# Changing a nanobody against a Clostridiaceae DUF6881 domain-containing protein

Target, the DUF6881 domain-containing protein: MQYLFVTWEHNFKDEPKEFYMELDDTRFQERVLEIFEDGEVAYATTTEEYNTFLAKESYPSIEEINSTEEFRAALITKEEFEKAWKNRDKQK

Starting nanobody binder, numbered sequentially along its chain: EVKLVESGGGLVQPGGSLRLSCAASGSDIRFLLMGWYRQTPGKQRDLVADITRRGSTQYGDSVKGRFTISRDNTKNTVYLQMNSLKPEDTAVYYCYGLSEVFERYWGQGTQVTVSS

Co-folded model of the target and the binder:
């Protein structure tokens, strides 16, 4: 498993600004947490969907995501991901 | 792979209208942010309009009030209705999509020429 934090710079109210992701060895999402500007959240697992779903394609490399200025992707620890994940319902 | 194909470009007189279409294949546009950029020779691509999965829109300042972006998810197609066209709207218009995995897709472009 690999864990990513991604920020997306934009002015839309109905798109997420931040993403926490759990990726398997083939870079498919196992979990995703999406955070909107107003603090609302969306999340998904293989068995649960709340206002979003798991991406149906594998993710490109961190270098490729970072190739434009609007995205900033970084590796995070499992512990950092789990902290955000445990608090996902409190962010509503 | 996602493929975007533009159509509807052409030559039009000032004050006229055109409707551009962008047909997608290889992905369902329900899952994409979709939009239009335009480019004149020697200049950077400028945002014309985009539309989110949930229908929020934004427009470039020079086209606001004249152009309308819309999507028809049942036809897997995005439209740009261009009204009150001006010579400065002359450009190549590119459809683009942004996927949930942060990949960008571009069409080949369609020429719009506004001239008397």
């Amino acid at each position: 498993m690999q864990y990513l934090f991604v920020t997306w710079e934009h002015n839309f109210k109905d798109e997420p600004k931040e993403f926490y992701m759990e990726l398997d060895d083939t870079r498919f999402q196992e979990r995703v947490l999406e955070i909107f500007e107003d603090g609302e959240v969306a999340y998904a697992t293989t068995t649960e969907e709340y206002n979003t779903f798991l991406a149906k394609e594998s993710y490109p490399s961190i270098e490729e995501i970072n190739s434009t200025e609007e995205f900033r992707a970084a590796l995070i620890t499992k512990e950092e991901f789990e902290k955000a994940w445990k608090n996902r319902d409190k962010q509503k | 792979e996602v493929k975007l194909v533009e159509s509807g470009g052409g030559l039009v007189q000032p004050g006229g209208s055109l409707r551009l279409s962008c047909a997608a294949s290889g992905s369902d546009i329900r899952f994409l942010l979709m939009g239009w950029y335009r480019q004149t020779p020697g200049k950077q691509r400028d945002l014309v309009a985009d539309i989110t999965r949930r229908g929020s829109t934004q427009y470039g300042d020079s086209v606001k009030g004249r152009f309308t972006i819309s999507r028809d998810n049942t036809k897997n197609t995005v439209y740009l209705q261009m009204n009150s066209l001006k010579p400065e709207d002359t450009a190549v218009y590119y459809c683009y999509g942004l996927s949930e995995v942060f990949e960008r897709y571009w069409g080949q472009g369609t020429q719009v020429t506004v001239s008397s």

Every structure and effect described here comes from computational prediction, not measurement.

## Mutant 1: Phe102Thr + Tyr105His

The Phe102Thr + Tyr105His mutant is predicted to bind more weakly than its parent, the starting design. In the binder's CDR3 loop, Phe102 rests against a hydrophobic patch of target Val6, Phe19, Tyr59, Ile65 and Phe71. Small, polar Thr102 gives up these contacts and, like the binder's new His105, hydrogen-bonds to target Glu57 as the pose shifts. Those bonds probably cannot replace the lost packing.

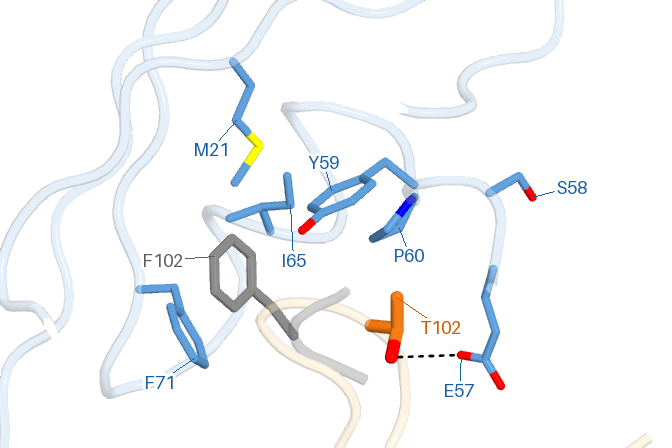
Phe102Thr, with the old side chain gray, the new one orange and target residues, including Glu57, Tyr59 and Phe71, blue. These views use one predicted model apiece and draw its polar contacts as dashes; the discussion ignores those that don't recur across predictions.

## Mutant 2: Thr52Ser + Leu98Val + Glu100Asp

Predicted affinity after Thr52Ser + Leu98Val + Glu100Asp improves. Each side chain shrinks but keeps its chemistry. In CDR2, Ser52 retains the hydrogen bond to target Asp14. In CDR3, Val98 still touches target Trp8 and Phe71, while Asp100 keeps its backbone bond to target Tyr59 and adds contact with Ala55. Binder Arg53 also gains a backbone bond to target Glu15, so the loops may fit more closely. All three changes carry forward in the new parent.

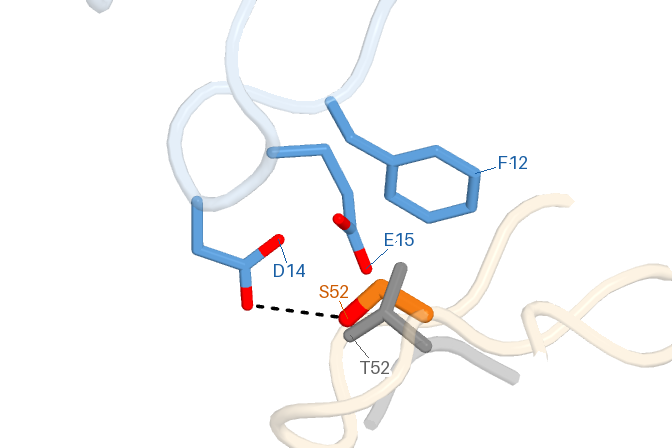
Thr52Ser beside target Phe12, Asp14 and Glu15.

## Mutant 3: Leu33Arg + Ile51Met + Arg54Lys

With Leu33Arg + Ile51Met + Arg54Lys, the modelled complex seems more loosely bound. In CDR1, Arg33 keeps leucine's contacts with target Trp8 and Phe12 and adds a salt bridge to Glu70. Binder Lys54 loses arginine's hydrogen bond to the backbone of target Asp14, and position 51 stays peripheral. Placing a charge against the aromatic rings may cost more than the salt bridge returns.

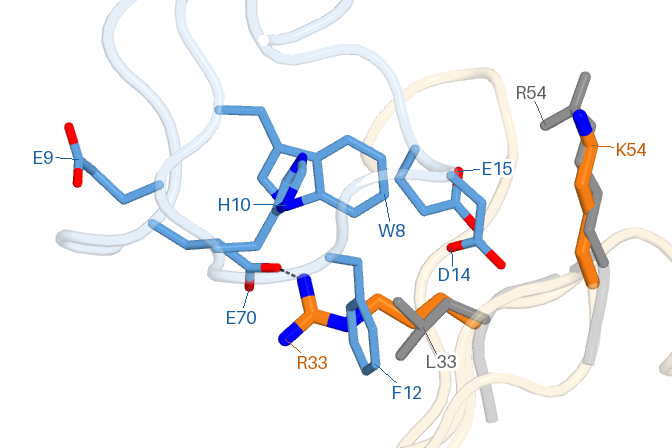
Leu33Arg + Arg54Lys near target Trp8, Phe12, Asp14 and Glu70.

## Mutant 4: Leu33Gly + Thr57Asn + Val98Ala

The Leu33Gly + Thr57Asn + Val98Ala mutant is predicted to be a far weaker binder than the parent. Binder Gly33 loses contact with target Trp8 and Phe12, and binder Ala98 with target Trp8 and Phe71. Binder Thr57 only grazes the target in the parent, so uncovering these aromatic rings is the likelier cause.

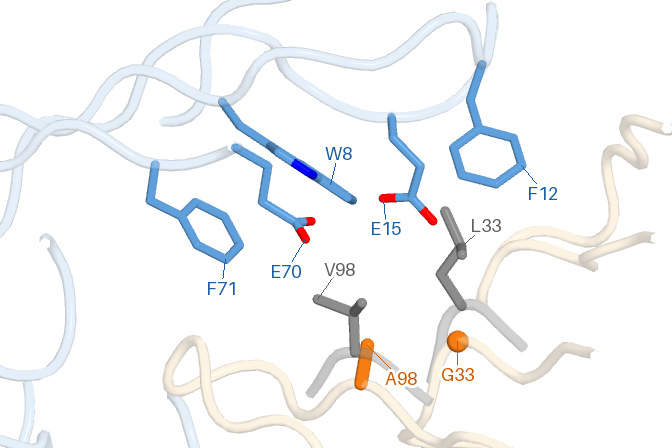
Leu33Gly + Val98Ala with target Trp8, Phe12 and Phe71.

## Mutant 5: Leu33Phe + Asp50Lys + Val101Tyr

Computed affinity after Leu33Phe + Asp50Lys + Val101Tyr falls sharply. Binder Phe33 keeps target Trp8 but trades Phe12 for Glu15, a poorer partner for a hydrophobic ring. Binder Lys50 reverses a charge beside target Phe12, while binder Tyr101 touches target Glu57 and Tyr59 as valine does. Most contacts survive, so they explain the size of the drop poorly.

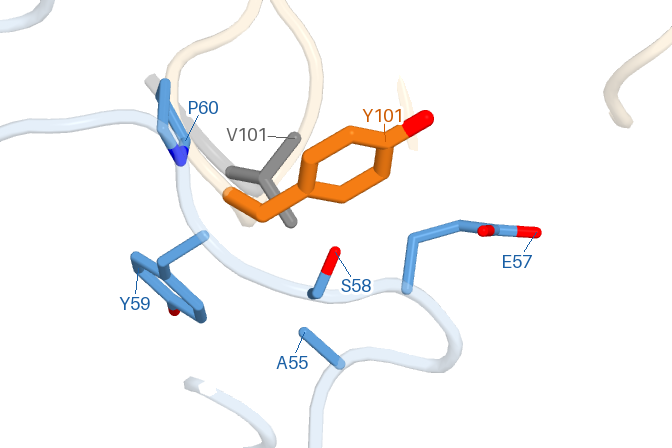
Val101Tyr beside target Glu57, Tyr59 and Pro60.

## Mutant 6: Val98Met + Val101Glu + Phe102Trp

With Val98Met + Val101Glu + Phe102Trp, the predicted complex seems less tightly bound. Binder Met98 and Trp102 keep the parent's partners, and Glu101 adds hydrogen bonds to the backbone of target Lys56 and Glu57. Elsewhere, binder Phe31 leaves target Phe53, and binder Arg53 loses its hold on target Glu15. A bulkier CDR3 may unseat the other loops.

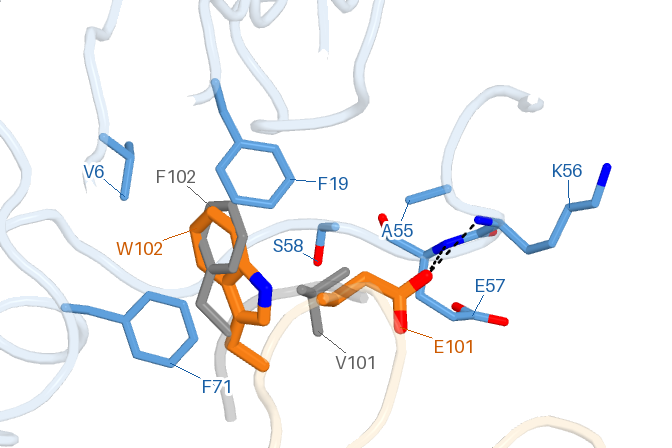
Phe102Trp + Val101Glu among target Phe19, Lys56, Glu57 and Phe71.

## Mutant 7: Ser52His + Val101Ile

The Ser52His + Val101Ile mutant is expected to bind much more weakly than the parent. Binder His52 hydrogen-bonds to target Glu15 instead of Asp14 and loses Phe12, while its CDR2 neighbours Arg53 and Ser56 also shed contacts. Binder Ile101 merely adds target Pro60 to valine's partners, which suggests that the trouble is histidine crowding CDR2.

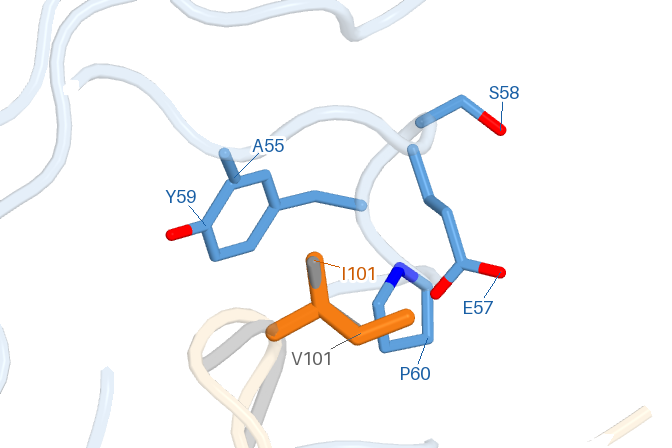
Val101Ile next to target Glu57, Tyr59 and Pro60.

## Mutant 8: Asp50Leu + Thr57Arg + Asp100Glu

Modelled affinity after Asp50Leu + Thr57Arg + Asp100Glu is reduced. Binder position 50 still leans on target Phe12, and 57 still only brushes it. Binder Glu100 keeps aspartate's contacts and adds a hydrogen bond to the backbone of target Lys56. The contacts do not explain this loss.

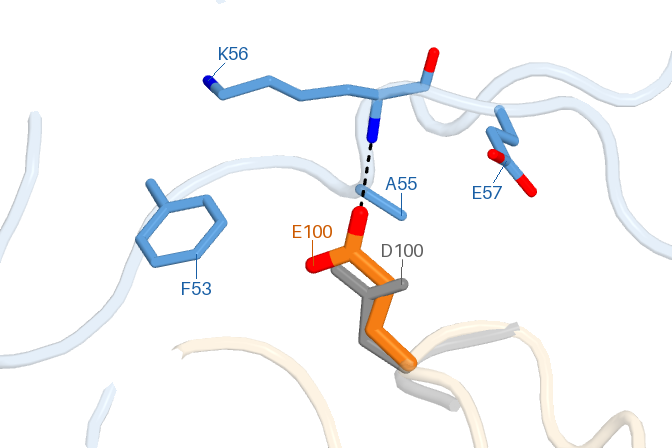
Asp100Glu near target Ala55 and Lys56.

## Mutant 9: Val98Leu + Phe102Glu

With Val98Leu + Phe102Glu, the computed complex seems far more loosely bound. Binder Leu98 keeps valine's partners. Binder Glu102 hydrogen-bonds to target Tyr59 and touches Phe71, but abandons Val6, Phe19, Met21 and Ile65. Binder Asp100 also loses its backbone bond to target Tyr59. A carboxylate is costly to remove from water and probably suits this greasy patch poorly.

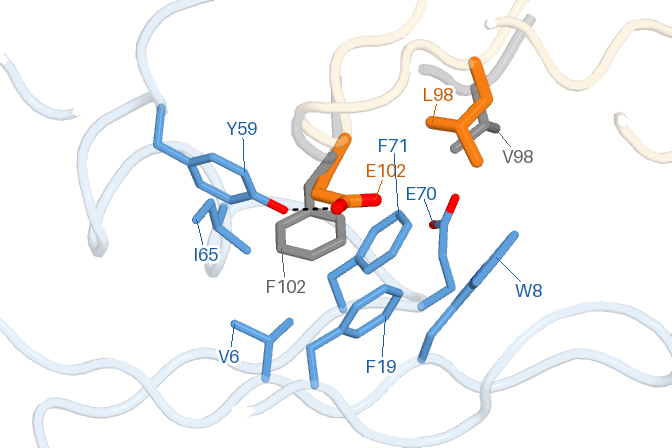
Phe102Glu + Val98Leu with target Trp8, Phe19, Tyr59 and Phe71.

## Mutant 10: Ser52Pro + Phe102Ile

The Ser52Pro + Phe102Ile mutant is a much weaker binder than the parent in the prediction. Lacking a hydroxyl, binder Pro52 loses the bond to target Asp14, and binder Arg54 lets go of that residue too. Binder Ile102 is hydrophobic but misses target Val6 and Met21. Both loops plausibly contribute to the loss.

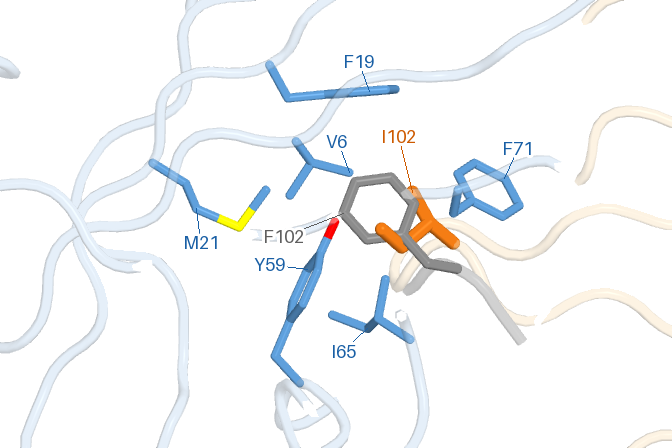
Phe102Ile among target Val6, Phe19, Met21 and Tyr59.

## Mutant 11: Gly55Thr + Glu103Gln

Predicted affinity after Gly55Thr + Glu103Gln is essentially unchanged. Binder position 55 hardly meets the target either way. Binder Gln103 keeps contact with target Pro60 and removes a negative charge near target Glu57. That repulsion may be minor, or its relief may be offset by the other change. Neither change carries forward.

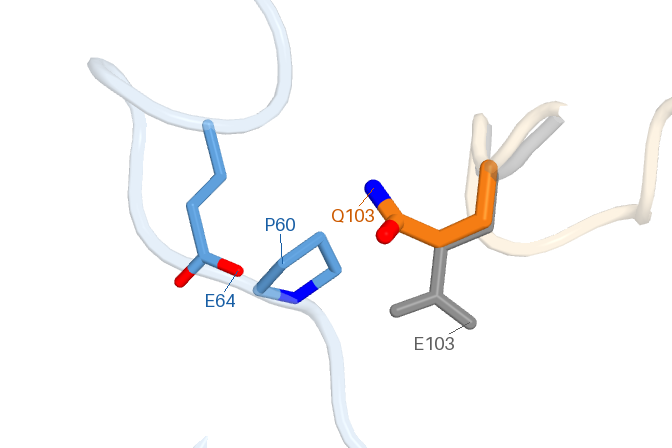
Glu103Gln beside target Pro60 and Glu64.

## Mutant 12: Gln58Glu + Val98Leu + Phe102Val

With Gln58Glu + Val98Leu + Phe102Val, the modelled complex seems much looser. In CDR2, Glu58 stays on target Phe12 and now hydrogen-bonds to Asn11, while binder Leu98 preserves valine's contacts. Binder Val102, however, reaches only Phe71 of the target's hydrophobic patch. That lost coverage is the likeliest cause, although binder Ser56 also loses contacts.

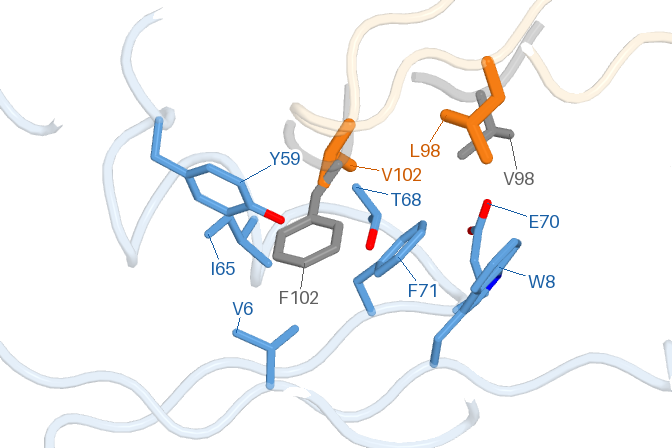
Phe102Val + Val98Leu near target Trp8, Tyr59, Ile65 and Phe71.

## Mutant 13: Val98Gly + Asp100Phe + Arg104Ser

The Val98Gly + Asp100Phe + Arg104Ser mutant is predicted to bind far more weakly than the parent. Binder Gly98 loses target Trp8 and Phe71, and binder Ser104 forfeits arginine's salt bridge to target Glu70. The pose shifts, with binder Phe100 meeting target Trp8 and Phe19 instead of Ala55 and Tyr59. The new ring may compete with binder Phe102, which loses target Phe19.

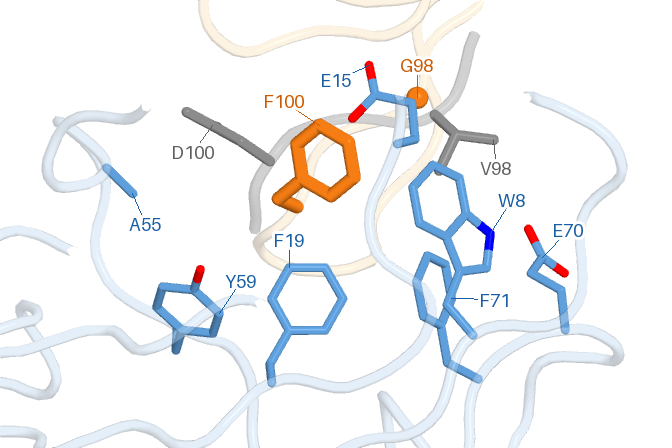
Asp100Phe + Val98Gly with target Trp8, Phe19, Tyr59 and Phe71.

## Mutant 14: Leu33Tyr + Ser56Ala

Expected affinity after Leu33Tyr + Ser56Ala is greatly reduced. Like phenylalanine earlier, binder Tyr33 keeps target Trp8 but exchanges Phe12 for Glu15. In CDR2, Ala56 also loses target Phe12 and, without serine's hydroxyl, bonds to Asp14 through its backbone. Poorer packing around target Phe12 may underlie the drop.

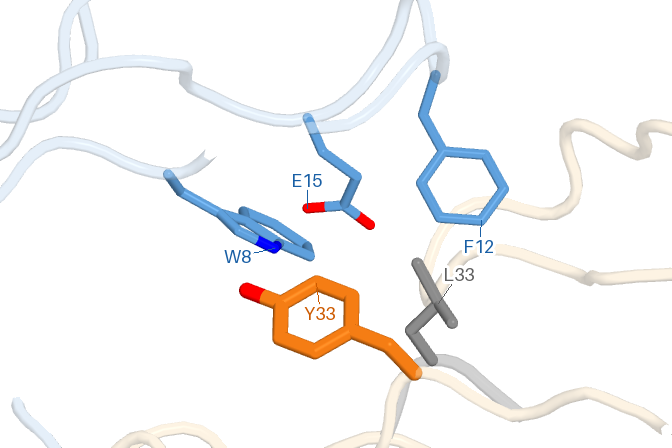
Leu33Tyr beside target Trp8, Phe12 and Glu15.

## Mutant 15: Phe31Glu + Leu33Tyr

With Phe31Glu + Leu33Tyr, the predicted complex seems far less tightly bound. In CDR1, Glu31 maintains contact with target Phe53 and gains a salt bridge to Lys56, while binder Tyr33 again leaves target Phe12. Aromatic residues at 33 fare badly alongside different companion changes, suggesting that leucine's branched shape fits better.

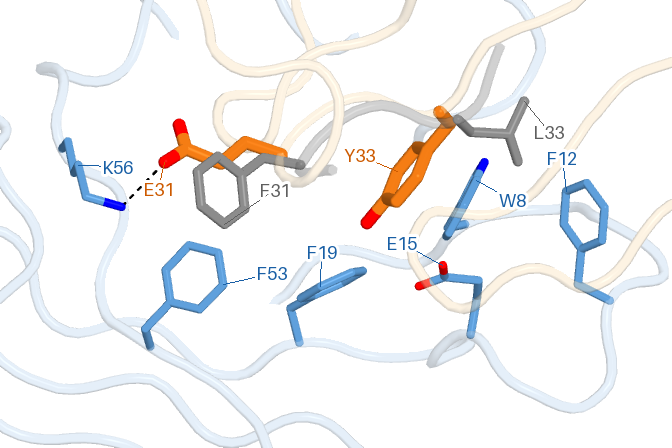
Leu33Tyr + Phe31Glu near target Trp8, Phe12, Phe53 and Lys56.

## Mutant 16: Phe31Leu + Arg54Gly

The Phe31Leu + Arg54Gly mutant is predicted to be a stronger binder than the parent. Binder Leu31 still rests on target Phe53, while binder Gly54 gives up arginine's packing and hydrogen bond with target Asp14. The contacts do not explain the gain, though glycine might ease the turn of CDR2. Both changes carry forward in the new parent.

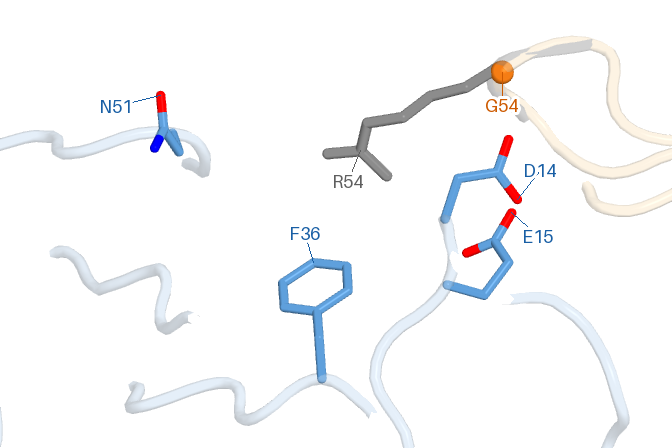
Arg54Gly next to target Asp14 and Glu15.

## Mutant 17: Ser52Thr + Gly54Arg + Phe102Val

Computed affinity after Ser52Thr + Gly54Arg + Phe102Val drops steeply. Two changes restore starting residues: binder Thr52 keeps the bond to target Asp14, and binder Arg54 forms a salt bridge with target Glu40. Binder Val102 retains only target Ile65 and Phe71. The underfilled patch probably matters most, although the reversions may also undo earlier gains.

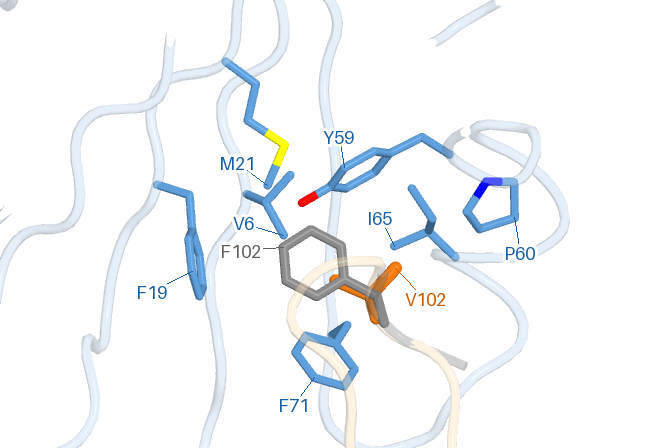
Phe102Val among target Phe19, Tyr59, Ile65 and Phe71.

## Mutant 18: Ile51Lys + Ser52Gly + Gln58Glu

With Ile51Lys + Ser52Gly + Gln58Glu, the modelled complex seems much more loosely bound. Binder Gly52 loses the bond to target Asp14 and most contact with Phe12 and Glu15, which binder Glu58's new bond to target Asn11 apparently cannot offset. Binder position 51 remains marginal to the interface, but it usually faces a nanobody's core, where lysine could be disruptive.

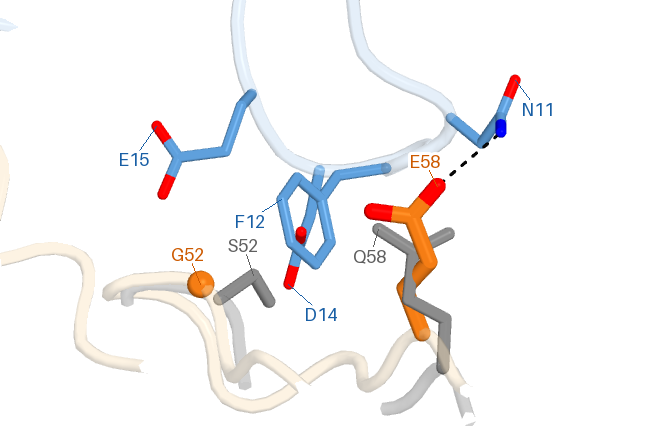
Ser52Gly + Gln58Glu with target Asn11, Phe12, Asp14 and Glu15.

## The best design and what the target wants

Mutant 16 is the best overall: EVKLVESGGGLVQPGGSLRLSCAASGSDIRLLLMGWYRQTPGKQRDLVADISRGGSTQYGDSVKGRFTISRDNTKNTVYLQMNSLKPEDTAVYYCYGVSDVFERYWGQGTQVTVSS

It carries Phe31Leu + Thr52Ser + Arg54Gly + Leu98Val + Glu100Asp. It is predicted to bind far better than the starting design, and its interface is modelled with confidence.

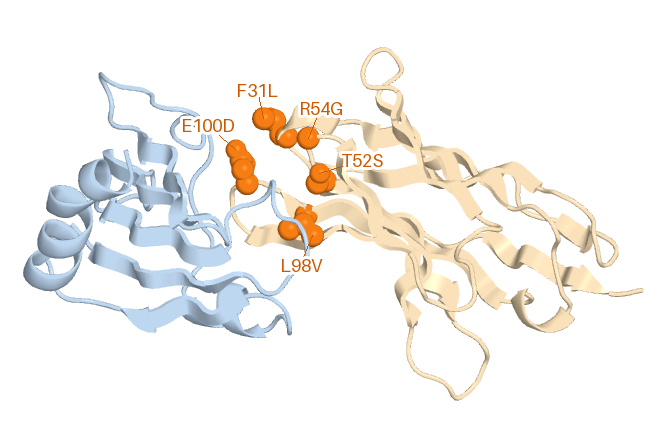
The final complex, with the target pale blue, the binder pale orange and side chains that differ from the start as orange spheres.

Because every mutant combines changes, preferences at single positions are inferences. The predictions most consistently favor phenylalanine at binder position 102, covering target Val6, Phe19, Met21, Tyr59, Ile65 and Phe71. They also favor leucine at binder position 33, against target Trp8 and Phe12, and a small hydroxyl side chain at binder position 52, bonding to target Asp14 alongside binder Ser56.

Around these, the favored binder has Leu31 on target Phe53, Val98 on target Phe71 and glycine at 54. Its Asp100 makes a backbone bond to target Tyr59, and its Arg104 pairs with target Glu70.

The predictions disfavor smaller or polar binder residues at 102, rings or arginine at 33, histidine or proline at 52, and stripping away the side chain at 33, 52 or 98. Above all, they favor keeping the target's hydrophobic residues covered over trading that packing for extra hydrogen bonds or salt bridges.